# Mutating a nanobody against a DUF6894 protein

The surface this nanobody covers spans a helix and a neighboring stretch of β-sheet, where hydrophobic side chains lie among charged ones. It belongs to a DUF6894 domain-containing protein from a Sphingomonadales bacterium. All structures and binding effects described here are computed, not measured.

Target sequence: MPVYHFHVVDEGTMSTPEVCEFANLSVARAEAVRLFGGLVRDRPNIRHDDELCVRVTDDCGLALFDLTLIVTEAPVLRAPIQPIA

Starting nanobody: DVQLVESGGGSVQAGGSLRLSCAASGKTSSFNYMGWFRQAPGKEREGVAAGSTLDGSTYYADSVKGRFTVSLDNAENTVYLQMNSLKPEDTALYYCAAARLGSDLWRKGRNWKYWGQGTQVTVSS

Predicted complex (target, then binder):
Amino acid sequence: MPVYHFHVVDEGTMSTPEVCEFANLSVARAEAVRLFGGLVRDRPNIRHDDELCVRVTDDCGLALFDLTLIVTEAPVLRAPIQPIA
Amino acid sequence: DVQLVESGGGSVQAGGSLRLSCAASGKTSSFNYMGWFRQAPGKEREGVAAGSTLDGSTYYADSVKGRFTVSLDNAENTVYLQMNSLKPEDTALYYCAAARLGSDLWRKGRNWKYWGQGTQVTVSS
Repeated sequence: MPVYHFHVVDEGTMSTPEVCEFANLSVARAEAVRLFGGLVRDRPNIRHDDELCVRVTDDCGLALFDLTLIVTEAPVLRAPIQPIA
Repeated sequence: DVQLVESGGGSVQAGGSLRLSCAASGKTSSFNYMGWFRQAPGKEREGVAAGSTLDGSTYYADSVKGRFTVSLDNAENTVYLQMNSLKPEDTALYYCAAARLGSDLWRKGRNWKYWGQGTQVTVSS
């Protein structure tokens, strides 16, 4: 069975990849989406600058696809901009 | 760093019932699957029952369907196995397991990366 590597980047820290076997890329993608969904669900305090990514490669390191959470808040919801001196 | 702790194993006569529980602790609480595997003496480890934390789907080996019930408590990261109508053939070391990624081969435990130490279930005739 084909082997896939699942890398999780959470708050700037990349975990050791999980190495899994799936019948094909379509199955691996579905499981990556489910993995990503669970990670998002478990983050009830998602912040505007949080970074969460699931990167999937084959056994040779070829990047197959990435799932990336990007949260952008309007500037008014951030700390006041310091005046330019 | 994840730790799975099983409890509830023991000895019972055929026709009896037992309830296993397993709590997961540690850094990650994002398991998408939790479940139970067993290994009898001289046999390969096999999947017994599992559940998805995302949609509540449950899966059973044919040999236990109708007799065993898996349930999950996502708030406590805990999985339970209610075992009814126990048979001597159910005698085995039962392992709690968890996974972040599922597999169409779940019964063999492939891709399941987190395992407990096991709890013995013995069913006497």

Residues are numbered sequentially along each chain, without an antibody numbering scheme. At the start, the binder's CDR1 and CDR2 loops meet the target helix at Glu31, Arg34 and Arg41, while CDR3 reaches from the helix to the strand running from Glu18 to Glu21. Each variant is built on and compared with the parent sequence, the best design up to that point.

## L101I/G102Y

Predicted engagement of the target wanes with L101I/G102Y. In the parent's CDR3, Leu101 nestles among target Phe6, Glu18, Cys20, Glu31 and Leu35, and the Gly102 backbone hydrogen-bonds to Glu31. The mutations move a side-chain branch closer to the backbone and add a ring next door. The variant has no reliable pose, so neither can be singled out.

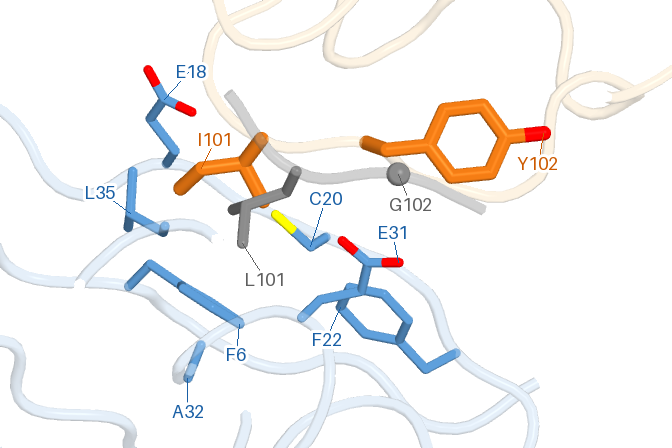
L101I/G102Y near target Phe6, Cys20, Glu31 and Leu35, with old side chains gray, new ones orange and target residues blue. These views use one predicted model apiece and draw its polar contacts as dashes; a bond that most other predictions lack is treated as absent in the text.

## N32Y/A99S/R100G

Here is what N32Y/A99S/R100G does: it sharply lowers predicted affinity. Binder Asn32, in CDR1, hydrogen-bonds to the backbone of target Arg34, while Ala99 in CDR3 has no steady partner. Binder Arg100 lies against target Leu35 and forms a salt bridge with Glu18. Glycine can do neither, which may explain why the variant finds no dependable placement.

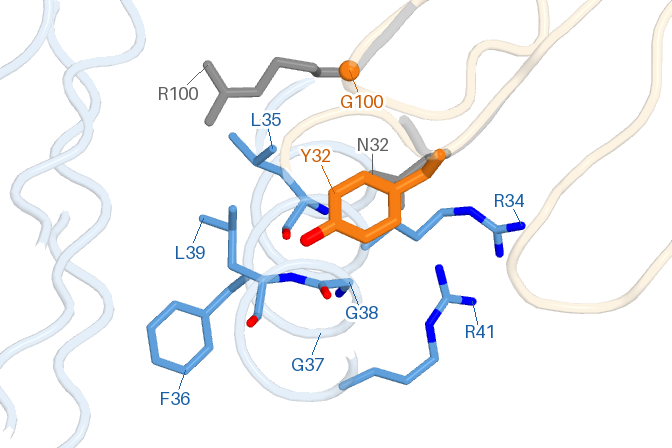
N32Y and R100G laid onto the parent pose, near target Arg34, Leu35 and Gly38.

## R100K/L101F

In terms of modelled binding, R100K/L101F is a long step backward. Lysine keeps the charge that binder Arg100 offers target Glu18 but lacks its flat, branched tip. Phenylalanine brings a rigid ring to the patch around target Phe6 and Cys20. Either could spoil the fit, and the pose is too uncertain to tell.

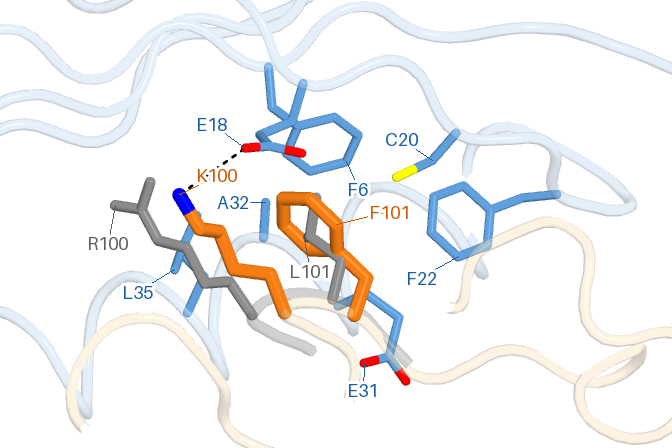
R100K/L101F near target Phe6, Glu18, Cys20 and Leu35.

## S30I/L101F

S30I/L101F seems to hurt predicted binding badly, leaving no convincing pose. Binder Ser30, in CDR1, only grazes target Gly38, Leu39 and Asp42, and isoleucine adds hydrophobic bulk there. L101F has now appeared in two large losses, suggesting that its ring is too big, although it is never tested alone.

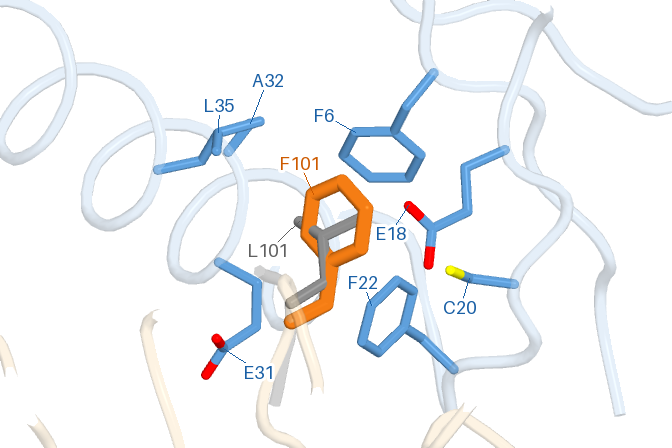
L101F among target Phe6, Cys20, Glu31 and Leu35.

## S30K/T53E/L54E

Modelled binding deteriorates with S30K/T53E/L54E. In CDR2, Thr53 hydrogen-bonds to target Arg41 and Leu54 rests against Arg34. Glutamates facing those arginines, and a binder Lys30 near target Asp42, look complementary, yet no trustworthy pose emerges. Exposed charge pairs may not repay the cost of replacing existing contacts.

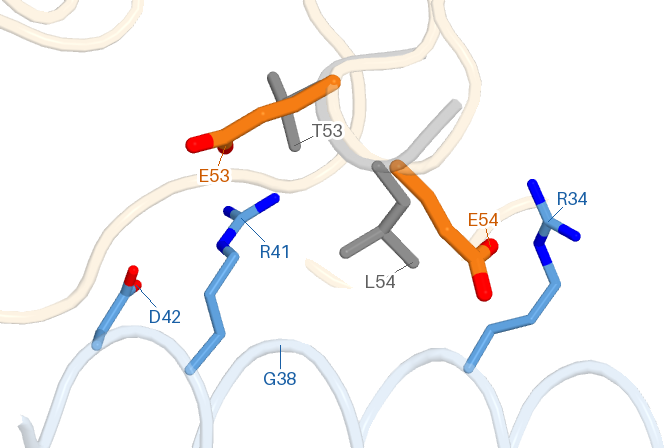
T53E and L54E laid onto the parent pose, near target Arg34 and Arg41.

## R100N/L105W

Predicted engagement falls steeply with R100N/L105W, and the binder's position becomes uncertain. Asparagine is too short and lacks the charge to reproduce Arg100's hold on target Glu18 and Leu35. Tryptophan greatly enlarges CDR3's Leu105, which leans on target Met1. Both changes could contribute.

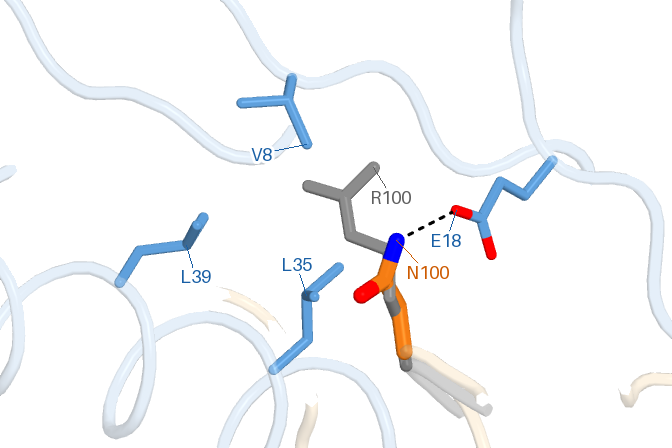
R100N near target Val8, Glu18, Leu35 and Leu39.

## N32Y/A99S

N32Y/A99S raises predicted affinity. Binder Tyr32 trades asparagine's hydrogen bond for packing against target Arg34, whose long side chain can support a ring, while Ser99 just brushes Glu18. The pose shifts. Binder Lys27 gains a salt bridge to target Asp10, Arg100 a backbone hydrogen bond to Arg34, and Ser103 a hydrogen bond to the Glu21 backbone. Binder Tyr33 and Leu101 lose contacts with Glu31, and Thr53 loses its backbone bond to Arg41.

This variant becomes the parent sequence. It differs from N32Y/A99S/R100G only by keeping Arg100, which pins that earlier loss on R100G.

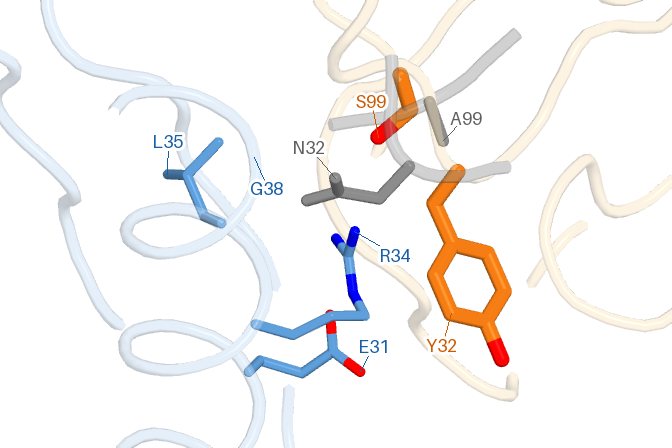
N32Y/A99S near target Glu31, Arg34, Leu35 and Gly38.

## S103D/L105I

In terms of predicted binding, S103D/L105I is a step backward. In CDR3, Asp103 touches target Cys20 but loses serine's bond to the Glu21 backbone, and Ile105 gives up leucine's contacts with Met1 and Glu21. Binder Lys108, Arg110 and Asn111 also lose interactions with Glu21, despite new CDR1 contacts at Gly38 and Asp42. Repulsion between the new aspartate and Glu21 is a plausible cause, as is the altered shape at 105.

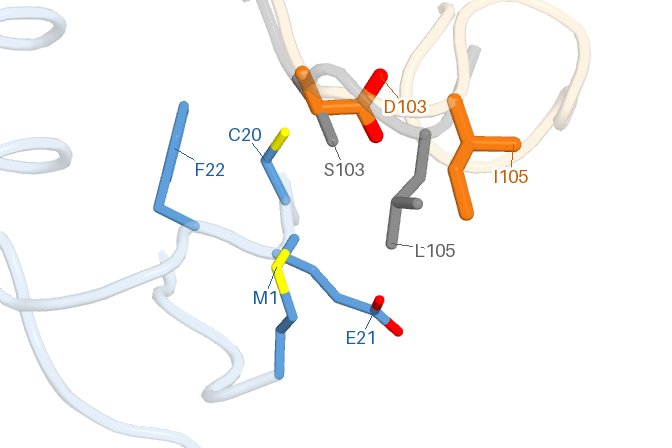
S103D/L105I near target Met1, Cys20, Glu21 and Phe22.

## S103E/N111R

S103E/N111R appears to do severe harm to modelled binding. Binder Ser103 and Asn111, both in CDR3, hydrogen-bond to the backbone of target Glu21, and Asn111 also sits against Cys20. No firm pose results. The longer replacements may overshoot that backbone, and position 103 again brings negative charge toward a glutamate.

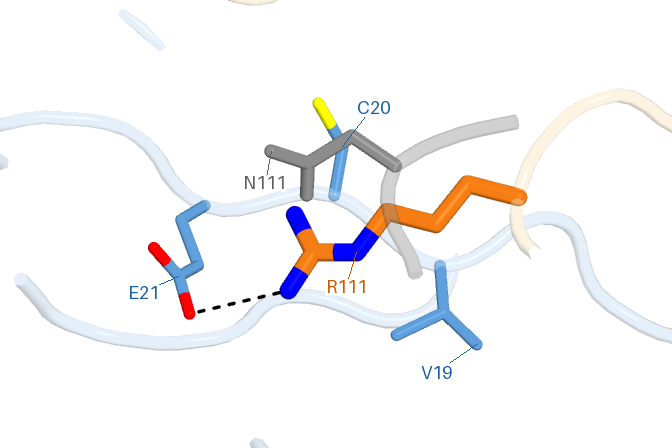
N111R beside target Val19, Cys20 and Glu21.

## S29G/L101V

Predicted binding improves with S29G/L101V. Gly29, in CDR1, drops serine's faint contact with target Asp42. Binder Val101 keeps leucine's contacts with target Phe6, Glu18 and Cys20 and adds Glu31. Binder Tyr32 moves from target Arg34 to Leu35 and Gly38, hydrogen-bonding to the Gly38 backbone, while the Lys27 salt bridge and Arg100's bond to Arg34 disappear. Smaller side chains may let the loops settle more snugly. Both mutations join the parent sequence.

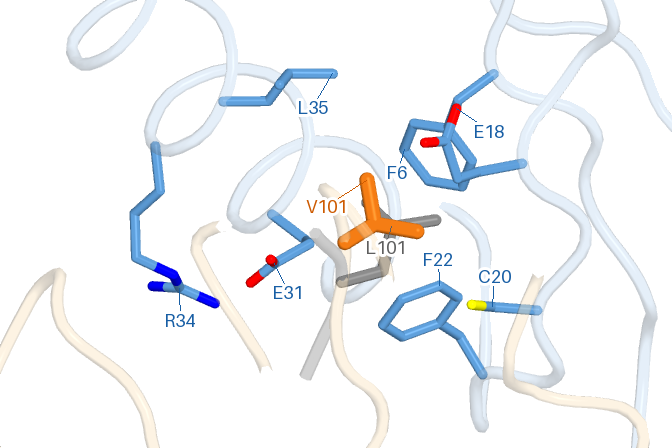
L101V among target Phe6, Glu18, Cys20 and Glu31.

## G102N/N111Q

Modelled engagement weakens greatly with G102N/N111Q, and the pose is unresolved. Binder Asn111 now hydrogen-bonds to both the backbone and side chain of target Glu21. Glutamine offers the same amide one carbon farther out, possibly out of register. Asn102 also adds a polar side chain where the binder backbone meets target Glu31, so the cause remains open.

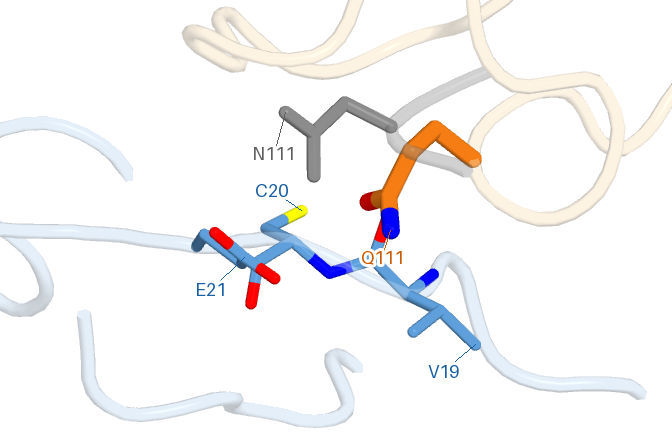
N111Q beside target Val19, Cys20 and Glu21.

## Y32V/L105K

Y32V/L105K lowers predicted affinity by a wide margin and yields no credible placement. Binder Tyr32 covers target Leu35 and Gly38 and hydrogen-bonds to Asp42 and the backbones of Gly38 and Leu39. Valine has neither the reach nor the hydroxyl for that role. Lys105 could in principle pair with target Glu21, but it sacrifices leucine's hydrophobic shape beside Met1.

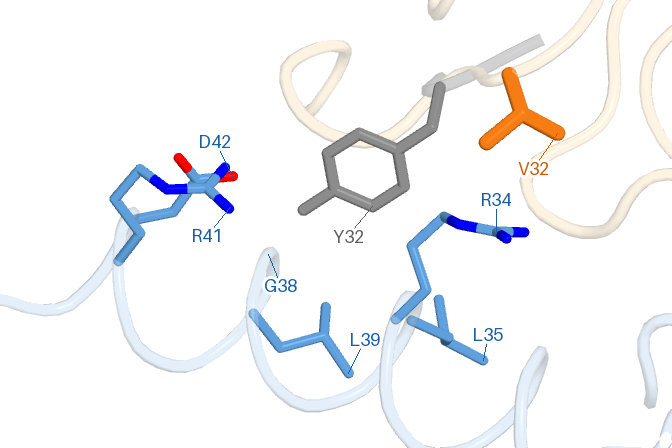
Y32V near target Leu35, Gly38, Leu39 and Asp42.

## S30G/F31M/G102F

In terms of predicted binding, S30G/F31M/G102F is a large improvement. In CDR1, Gly30 loses serine's hydrogen bond to target Asp42 and only skims Leu35 and Leu39. Met31 lightly touches target Glu18, where phenylalanine had no steady contact. Binder Phe102 keeps the backbone bond to Glu31. Binder Arg100 regains target Leu35 but leaves Val8 and Ser15, and Tyr33 stops packing against Glu31.

These contacts do not explain so large a gain, and no single mutation can be credited. Position 102 can evidently hold a ring, however. All three mutations enter the parent sequence.

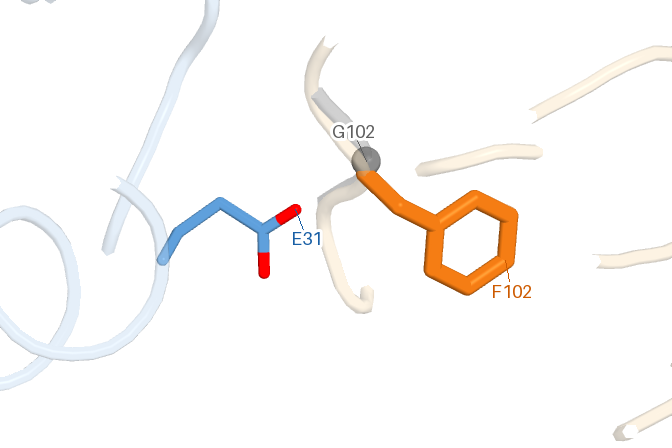
G102F beside target Glu31.

## S99R/R110F/K113E

S99R/R110F/K113E looks very damaging to predicted binding. In CDR3, Lys113 runs along target Thr16, Pro17 and Glu18, hydrogen-bonding to Thr16 and forming a salt bridge with Glu18. Glutamate would turn that attraction into repulsion. Phe110 removes a positive charge beside target Glu21, and Arg99 adds bulk near Glu18. With no reliable pose, their shares cannot be separated.

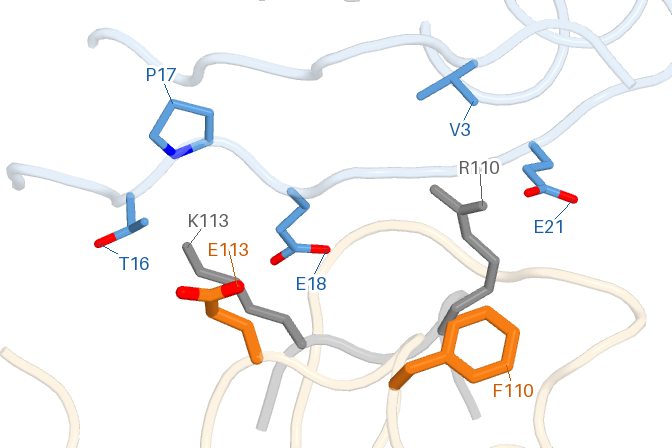
R110F and K113E near target Thr16, Pro17, Glu18 and Glu21.

## V101H/R110I/N111V

Computed binding deteriorates markedly with V101H/R110I/N111V, and the docking is uncertain. Histidine puts a polar ring where binder Val101 meets target Phe6 and Cys20. Ile110 and Val111 strip the charge and hydrogen-bonding side chains facing target Glu21, probably leaving that acid poorly satisfied.

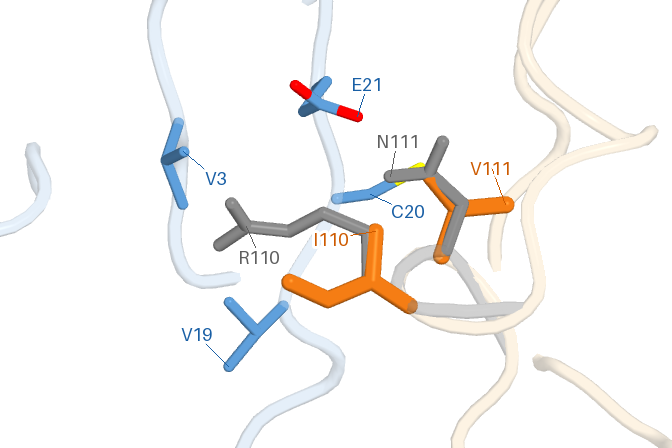
R110I and N111V laid onto the parent pose, near target Val19, Cys20 and Glu21.

## Y33N/V101H/S103H

Predicted engagement drops sharply with Y33N/V101H/S103H, again without a settled pose. In CDR1, asparagine may be too short to keep Tyr33's hydrogen bond to target Glu31. The histidines may crowd the sites of binder Val101 and of Ser103, which fits against target Phe22 and the Glu21 backbone.

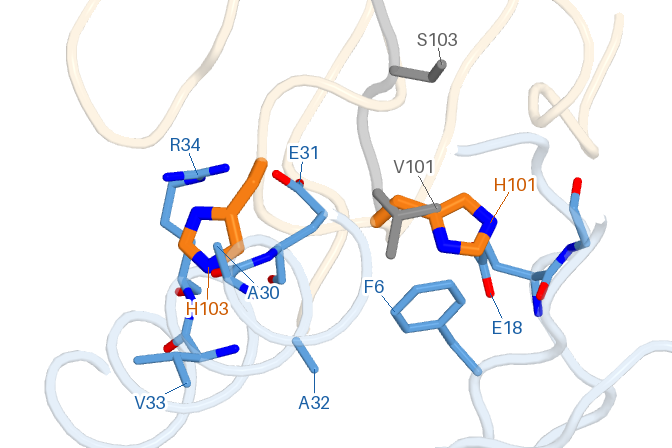
V101H and S103H laid onto the parent pose, near target Phe6, Glu18 and Glu31.

## The resulting design

The best design carries S29G/S30G/F31M/N32Y/A99S/L101V/G102F. It is predicted to bind far better than the starting nanobody, and its modelled interface is well defined.

Final nanobody: DVQLVESGGGSVQAGGSLRLSCAASGKTGGMYYMGWFRQAPGKEREGVAAGSTLDGSTYYADSVKGRFTVSLDNAENTVYLQMNSLKPEDTALYYCAASRVFSDLWRKGRNWKYWGQGTQVTVSS

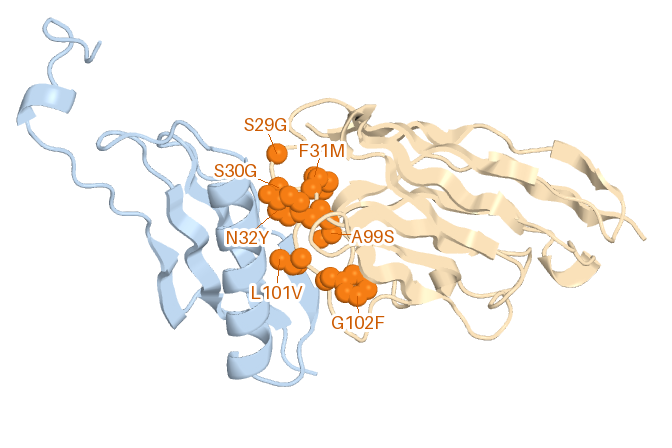
The final complex, with the target pale blue, the binder pale orange and side chains that differ from the start as orange spheres.

## What this target wants

The predictions favor a CDR3 that meets the acidic strand with positive charges and short hydrogen-bonding groups. Binder Arg100, the only residue whose contribution is isolated, pairs with target Glu18 alongside Lys113. Binder Lys108, Arg110, Asn111 and Ser103 surround target Glu21. A compact valine at binder position 101 suits the patch at target Phe6 and Cys20, and Leu105 covers Met1.

Along the helix, the models favor binder Tyr32 reaching from target Leu35 to Asp42, Tyr33 and the Phe102 backbone bonding to Glu31, and Leu54 resting on Arg34. Glycines at binder positions 29 and 30 and Met31 accompany the gains, with little direct contact.

The predictions argue against removing Arg100. Less firmly, because the mutations come in groups, they disfavor rings at binder position 101, acids at 103 or 113, shrinking either CDR1 tyrosine, glutamates at 53 and 54, and replacing Leu105, Arg110 or Asn111.